# Mutating a minibinder against an Atlantibacter Gam family protein

The target was a host-nuclease inhibitor Gam family protein from Atlantibacter.

Target sequence: MSAYLTHDRIDGAAWVNHYAQVAREEEESELADEFEAKFRFGCFREMFAGSSADNKAITDLLNDDSFQEKANEFLRYAAEELAVKQVDINEALRSNA

Starting binder: MNKNLLEAFSELVEYMIEKLFPDDAEELKKQLEVLSEEVEDASKSDDVLKKAIKKFLKKFLKIIKKNGSKSAKEKAVEIIKDFKKIIKNL

All structures and binding outcomes here were computed, and none was measured experimentally.

## Step 1: A8G, Y15F, I86A and N89D

Binder A8 lay against target E73, F74 and Y77, while Y15 spanned L61 to K70 and hydrogen-bonded to D64. Binder I86 touched target C43, and N89 grazed L82 and K85.

The prediction was that these mutations greatly weakened binding, so the starting design remained the baseline. No reliable complex emerged. Removing the tyrosine hydroxyl and placing flexible glycine in a helix were both plausible costs.

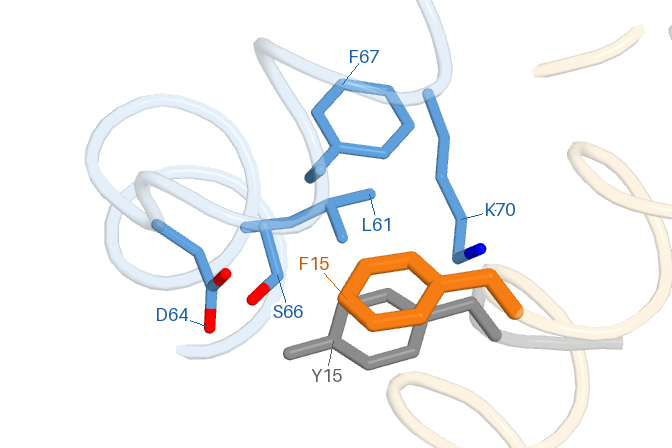
Y15F beside target L61, D64, S66, F67 and K70, with the old side chain gray, the new one orange and target residues blue. The close-ups each come from a single predicted structure, whose polar contacts are dashed; the discussion ignores those that don't recur across predictions.

## Step 2: E11Y, D46P, F56Y and F60H

Binder E11 sat near the like-charged target E73, and D46 formed a salt bridge with target K85. Binder F56 and F60 made no lasting target contact.

This variant was expected to bind less tightly than the baseline and was dropped. Y11 only brushed target K70, and P46 lost the bridge. Proline may also have strained helix 3.

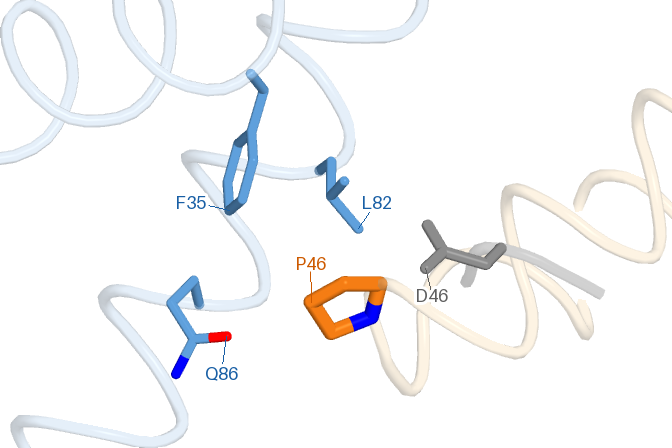
D46P near target F35, L82 and Q86, with the old binder laid onto the new pose.

## Step 3: N2A, L5I, I79R and I86W

Binder N2 skimmed target E81, and L5 rested on F74, Y77 and A78. Binder I79 and I86 met target M47 and C43, respectively.

With these mutations, the binder fell far below the baseline in predicted binding and was discarded. Its placement was uncertain, perhaps because charge and bulk suited helix 4's nonpolar contacts poorly.

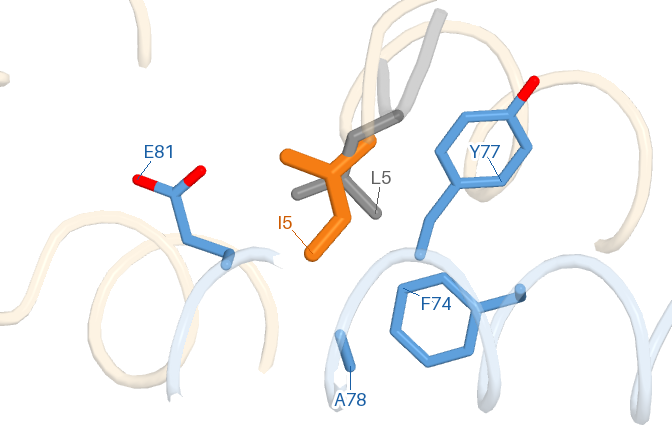
L5I beside target F74, Y77, A78 and E81.

## Step 4: N4S and L5K

Binder N4 and L5 both touched target Y77, with L5 also covering F74 and A78.

The pair was a heavy loss for predicted binding and was rejected. No dependable pose was found. Burying lysine against aromatic rings was the likelier cause, although N4S was never tested alone.

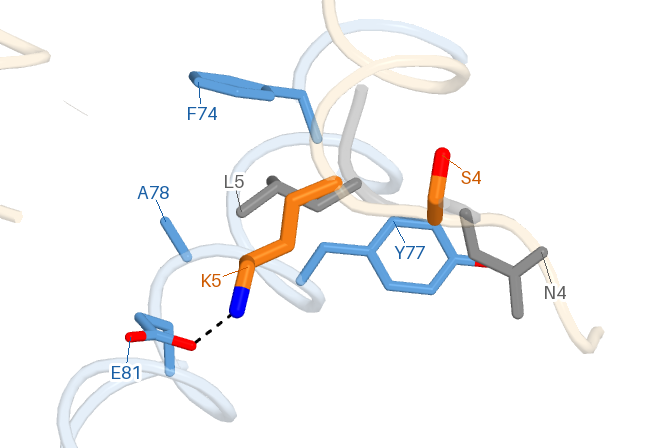
L5K and N4S beside target F74, Y77, A78 and E81.

## Step 5: N4S, M16N, F56Y and L90Y

Binder N4 touched target Y77, M16 covered L61 and F67, and F56 had no stable target partner. Binder L90 lay on target L82, with a backbone hydrogen bond to K85.

The variant probably bound far worse, according to the model, and was set aside. It could not be placed reliably. Polar asparagine may have been a poor cover for target L61 and F67.

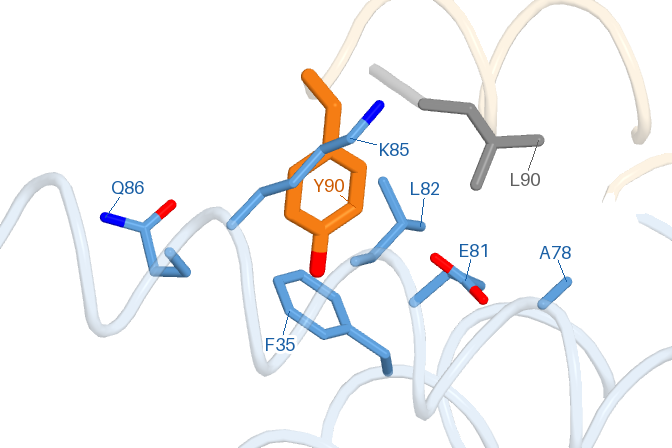
L90Y near target E81, L82 and K85, with the variant laid onto the earlier pose.

## Step 6: N2P, D46R, I79V and I86V

Binder N2 grazed target E81, D46 paired with K85, I79 touched M47, and I86 touched C43.

On this prediction, binding became much stronger, and the variant became the baseline. Binder P2 met target E73 and made a backbone hydrogen bond to Y77. R46 formed a salt bridge with target E81 while lying against K85, V79 reached F48, and V86 nestled among F39, C43 and F74. A few helix 1 contacts lapsed. The smaller valines may have seated helix 4 more closely, but no mutation could be credited individually.

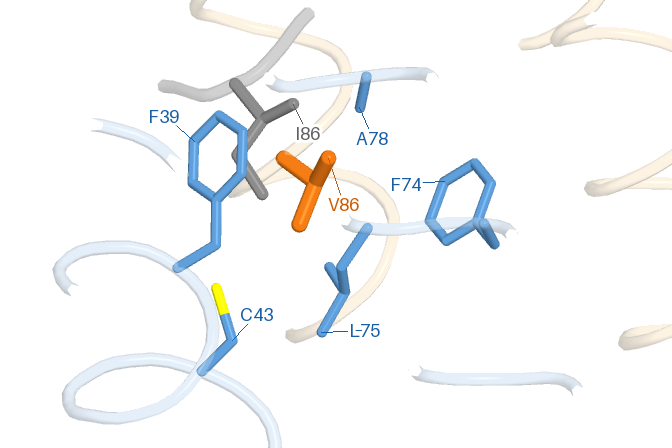
I86V among target F39, C43, F74, L75 and A78.

## Step 7: L12M and D82Y

Binder L12 sat among target F67, K70, A71 and F74, and D82 lay against F44 and M47.

The model suggested that binding was essentially unchanged, and the baseline stood. M12 kept leucine's partners, consistent with its similar size and hydrophobicity, while Y82 touched target C43 and M47.

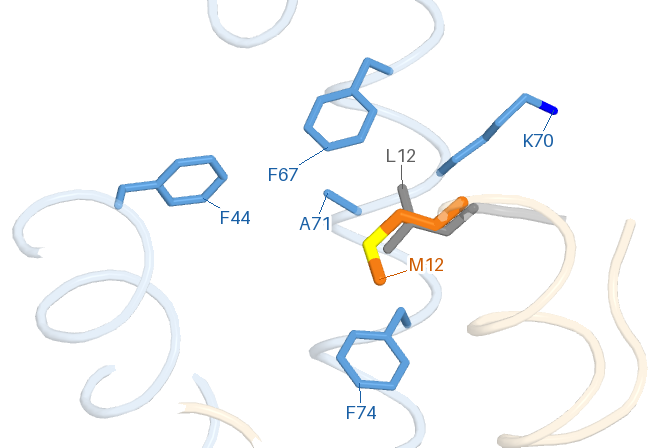
L12M among target F44, F67, K70, A71 and F74.

## Step 8: L12W, R46N, E78Q and L90A

Binder L12 occupied the site between target F67 and F74, and R46 paired with E81. Binder E78 skimmed target S52 and I58, and L90's backbone bonded to K85.

Much looser binding was expected, and the variant was dropped. W12 additionally reached target F44, but the pose shifted, the position 46 bridge vanished, and binder F83 and V86 left target F74. Tryptophan may have wedged helix 4 away.

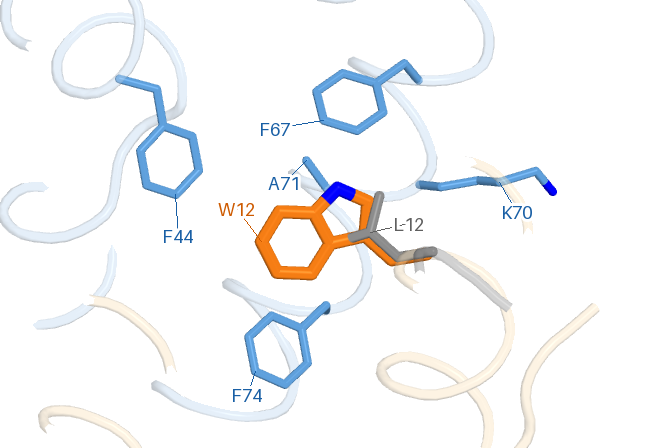
L12W among target F44, F67, K70, A71 and F74.

## Step 9: F83A and V86I

Binder F83 and V86 both touched target F74, with V86 also meeting F39 and C43.

With this pair, the binder greatly underperformed the baseline in the model and was rejected. A83 made no lasting contact, and I86 retained only target F39. Uncovering target F74 likely outweighed a new salt bridge between binder E11 and target K70.

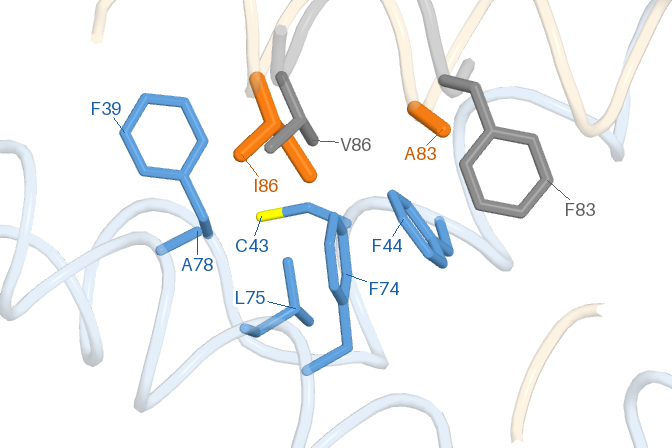
V86I and F83A near target F39, C43, F44 and F74.

## Step 10: N4K, L20F, E78A and V86L

Binder N4 brushed target Y77, and E78 brushed S52 and I58. L20 covered target A57, I58 and L61, while V86 met F39, C43 and F74.

The set counted as a loss for predicted binding and was not kept. K4 leaned on target Y77, but A78 lost contact, F20 held only L61, and L86 exchanged F74 for L75. The larger side chains apparently fitted less well.

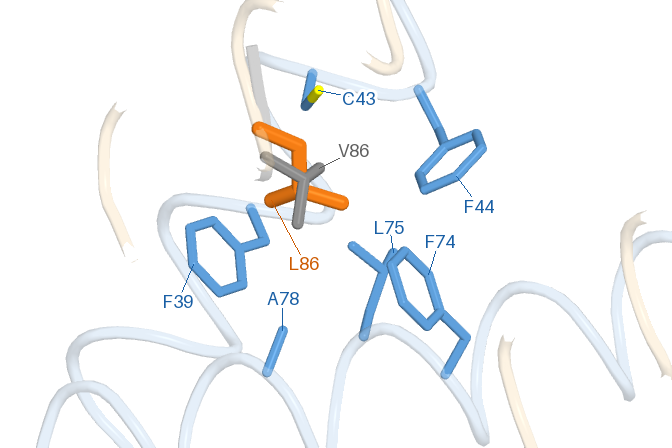
V86L among target F39, C43, F74 and L75.

## Step 11: Y15R and R46H

Binder Y15 lay across target L61, S66, F67 and K70 and hydrogen-bonded to D64, while R46 paired with E81.

Binding was probably far worse in the model, and the baseline stayed. No trustworthy pose remained. Arginine may have replaced the flat ring poorly, and short, mostly neutral histidine was unlikely to sustain the bridge.

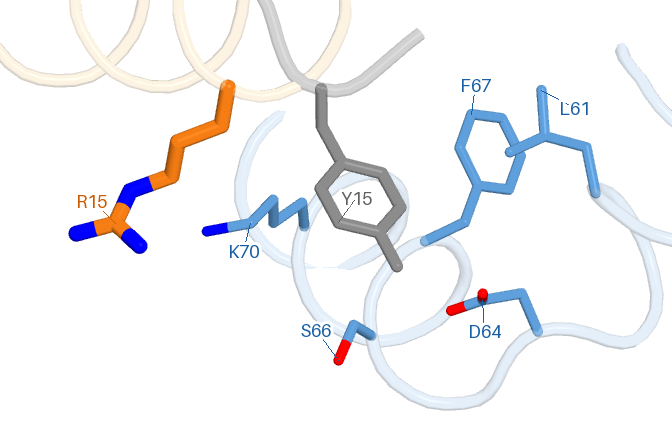
Y15R near target L61, D64, F67 and K70, with the variant laid onto the earlier pose.

## Step 12: M1T, A8F, K81I and D82N

Binder M1 touched target E73, A8 faced F74 and Y77, and D82 met F44 and M47. Binder K81 had no regular target contact.

By this prediction, binding became much weaker, and the mutations were discarded. F8 added target E73 and N82 traded F44 for F48, but T1 and P2 lost their contacts and F83 left target F74. A ring at position 8 may have propped the interface open.

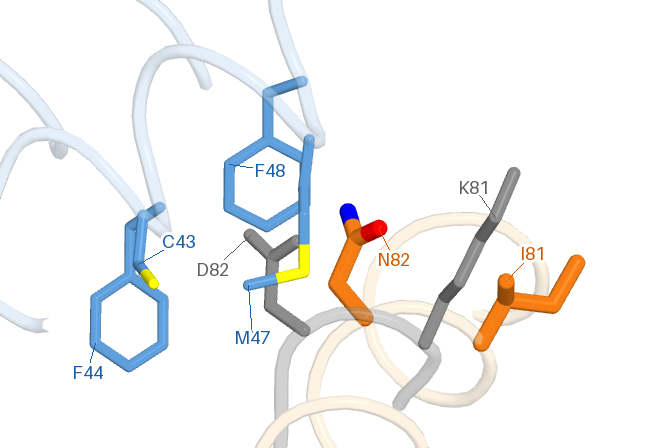
D82N and K81I near target C43, F44, M47 and F48.

## Step 13: D82Q and V86Y

Binder D82 rested on target F44 and M47, and V86 on F39, C43 and F74.

The pair was predicted to weaken binding and was dropped. Q82 hydrogen-bonded to the backbone of target M47, but Y86 moved onto F44, M47 and L75, suggesting that tyrosine was too large for valine's niche.

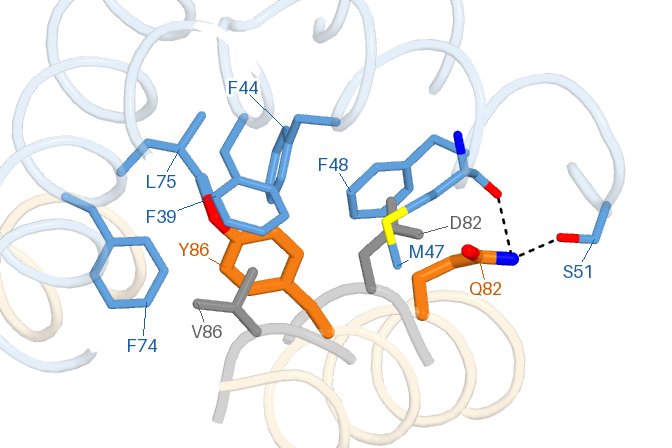
V86Y and D82Q near target F39, F44, M47, F48 and L75.

## Step 14: P2R, L12M, K81L and F83M

Binder P2 engaged target E73 and Y77, L12 lay between F67 and F74, and F83 touched F74. Binder K81 lacked a target partner.

The variant was expected to bind far less tightly and was rejected. R2's backbone bonded to target E81 and M12 kept its contacts, but M83 only grazed M47. Since L12M had been tolerated in step 7, losing the F83 ring or P2 seemed more likely responsible.

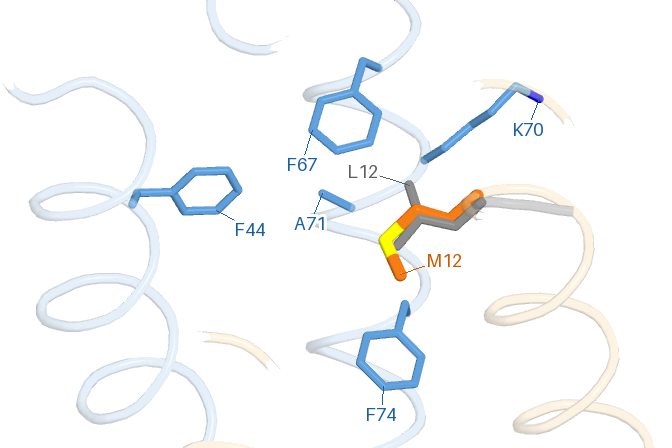
L12M beside target F44, F67, K70, A71 and F74.

## Step 15: P2V, L12V, K19P and E78D

Binder P2 met target E73 and Y77, L12 lay between F67 and F74, K19 touched L61, and E78 skimmed S52 and I58.

With these mutations, predicted binding fell far short of the baseline, which was retained. The complex was poorly defined. Proline could have disrupted helix 1, and valine may have underfilled the leucine site.

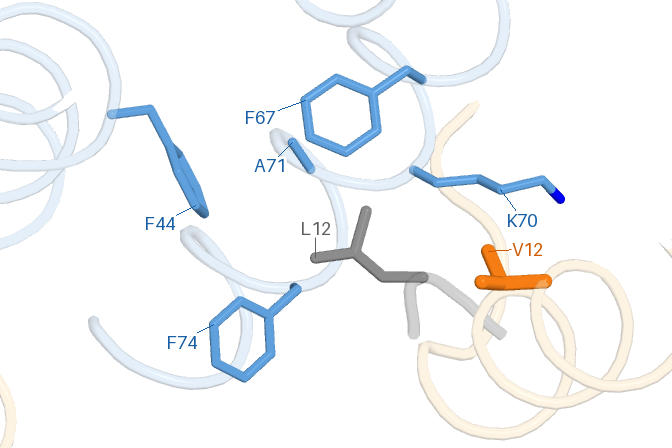
L12V near target F67, K70, A71 and F74, with the variant laid onto the earlier pose.

## Step 16: A8D, M16R, D82N and L90S

Binder A8 faced target F74 and Y77, M16 touched L61, D82 met F44 and M47, and L90's backbone bonded to K85.

This combination was a severe loss for modelled binding and was abandoned. No convincing pose formed, plausibly because positions 8 and 16 now pressed charges against nonpolar surface.

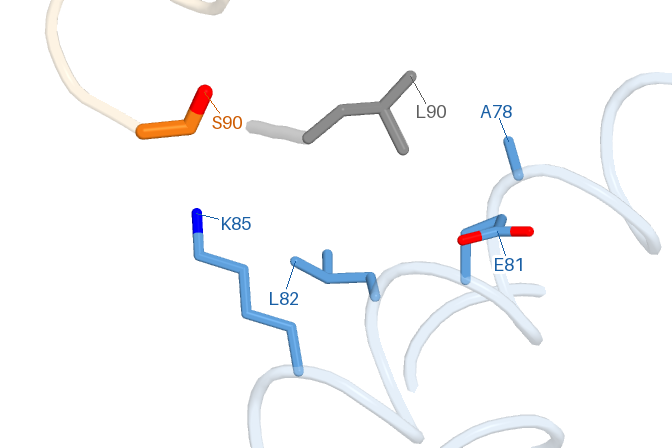
L90S near target A78, E81, L82 and K85, with the variant laid onto the earlier pose.

## Step 17: Y15W, R46Y, K75L and D82M

Binder Y15 hydrogen-bonded to target D64, R46 paired with E81, K75 touched N55 and I58, and D82 met F44 and M47.

The variant probably bound much worse, by the computation, and was dropped. W15 and Y46 kept their packing but lost the hydrogen bond and salt bridge. L75 retained only target I58, while M82 added F48. Hydrophobic contact apparently could not replace the polar pairings.

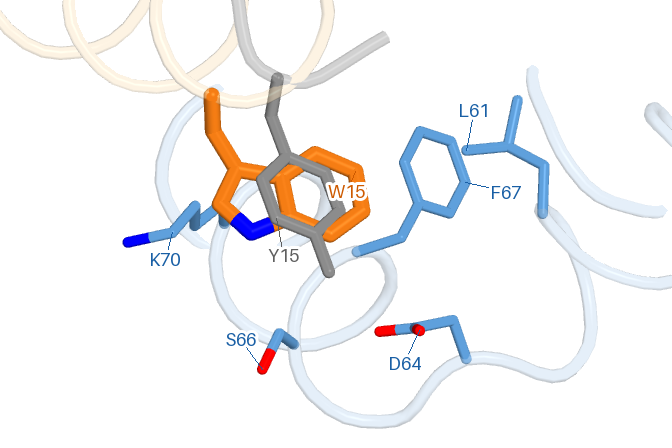
Y15W beside target L61, D64, S66, F67 and K70.

## Step 18: M1S and K19R

Binder M1 touched target E73, and K19 lay on L61.

On this prediction, binding became stronger, and both mutations were kept. S1 made a backbone hydrogen bond to target E81, and P2 moved there from E73 and Y77. R19 retained target L61 and formed a salt bridge with D64. Arginine's reach may have helped, although the two mutations were not separated.

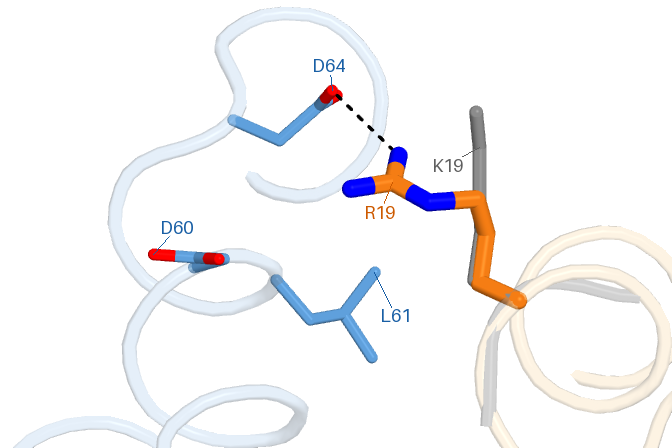
K19R beside target D60, L61 and D64.

## The resulting design

The step 18 variant was best overall, carrying M1S, N2P, K19R, D46R, I79V and I86V. Its interface was confidently modelled, and its predicted binding far exceeded that of the start.

Final binder: SPKNLLEAFSELVEYMIERLFPDDAEELKKQLEVLSEEVEDASKSRDVLKKAIKKFLKKFLKIIKKNGSKSAKEKAVEVIKDFKKVIKNL

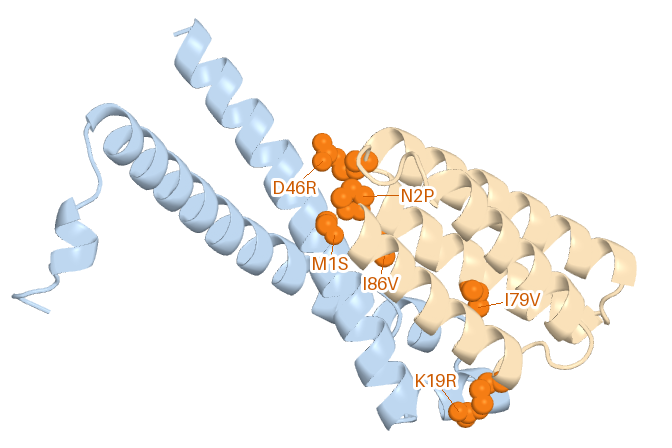
The final complex, with the target pale blue, the binder pale orange and mutated side chains as orange spheres.

## What the target wants from a binder

The predictions favored nonpolar packing around target F74 and along F67 and L61. Binder helix 1 supplied it through L5, a small A8, F9, leucine or possibly methionine at 12, M16 and L20. Helix 4 added an aromatic F83 and a compact V86.

At the edges, the favored designs had tyrosine at binder position 15, hydrogen-bonded to target D64, arginine at 19 paired with the same aspartate, and arginine at 46 against E81 and K85.

The predictions disfavored variants with charge at binder positions 5, 8 or 16, bulky rings at 8, 12 or 86, replacements for Y15 or F83, or proline at 19 or 46. Because mutations were always made in groups, each positional preference remained an inference.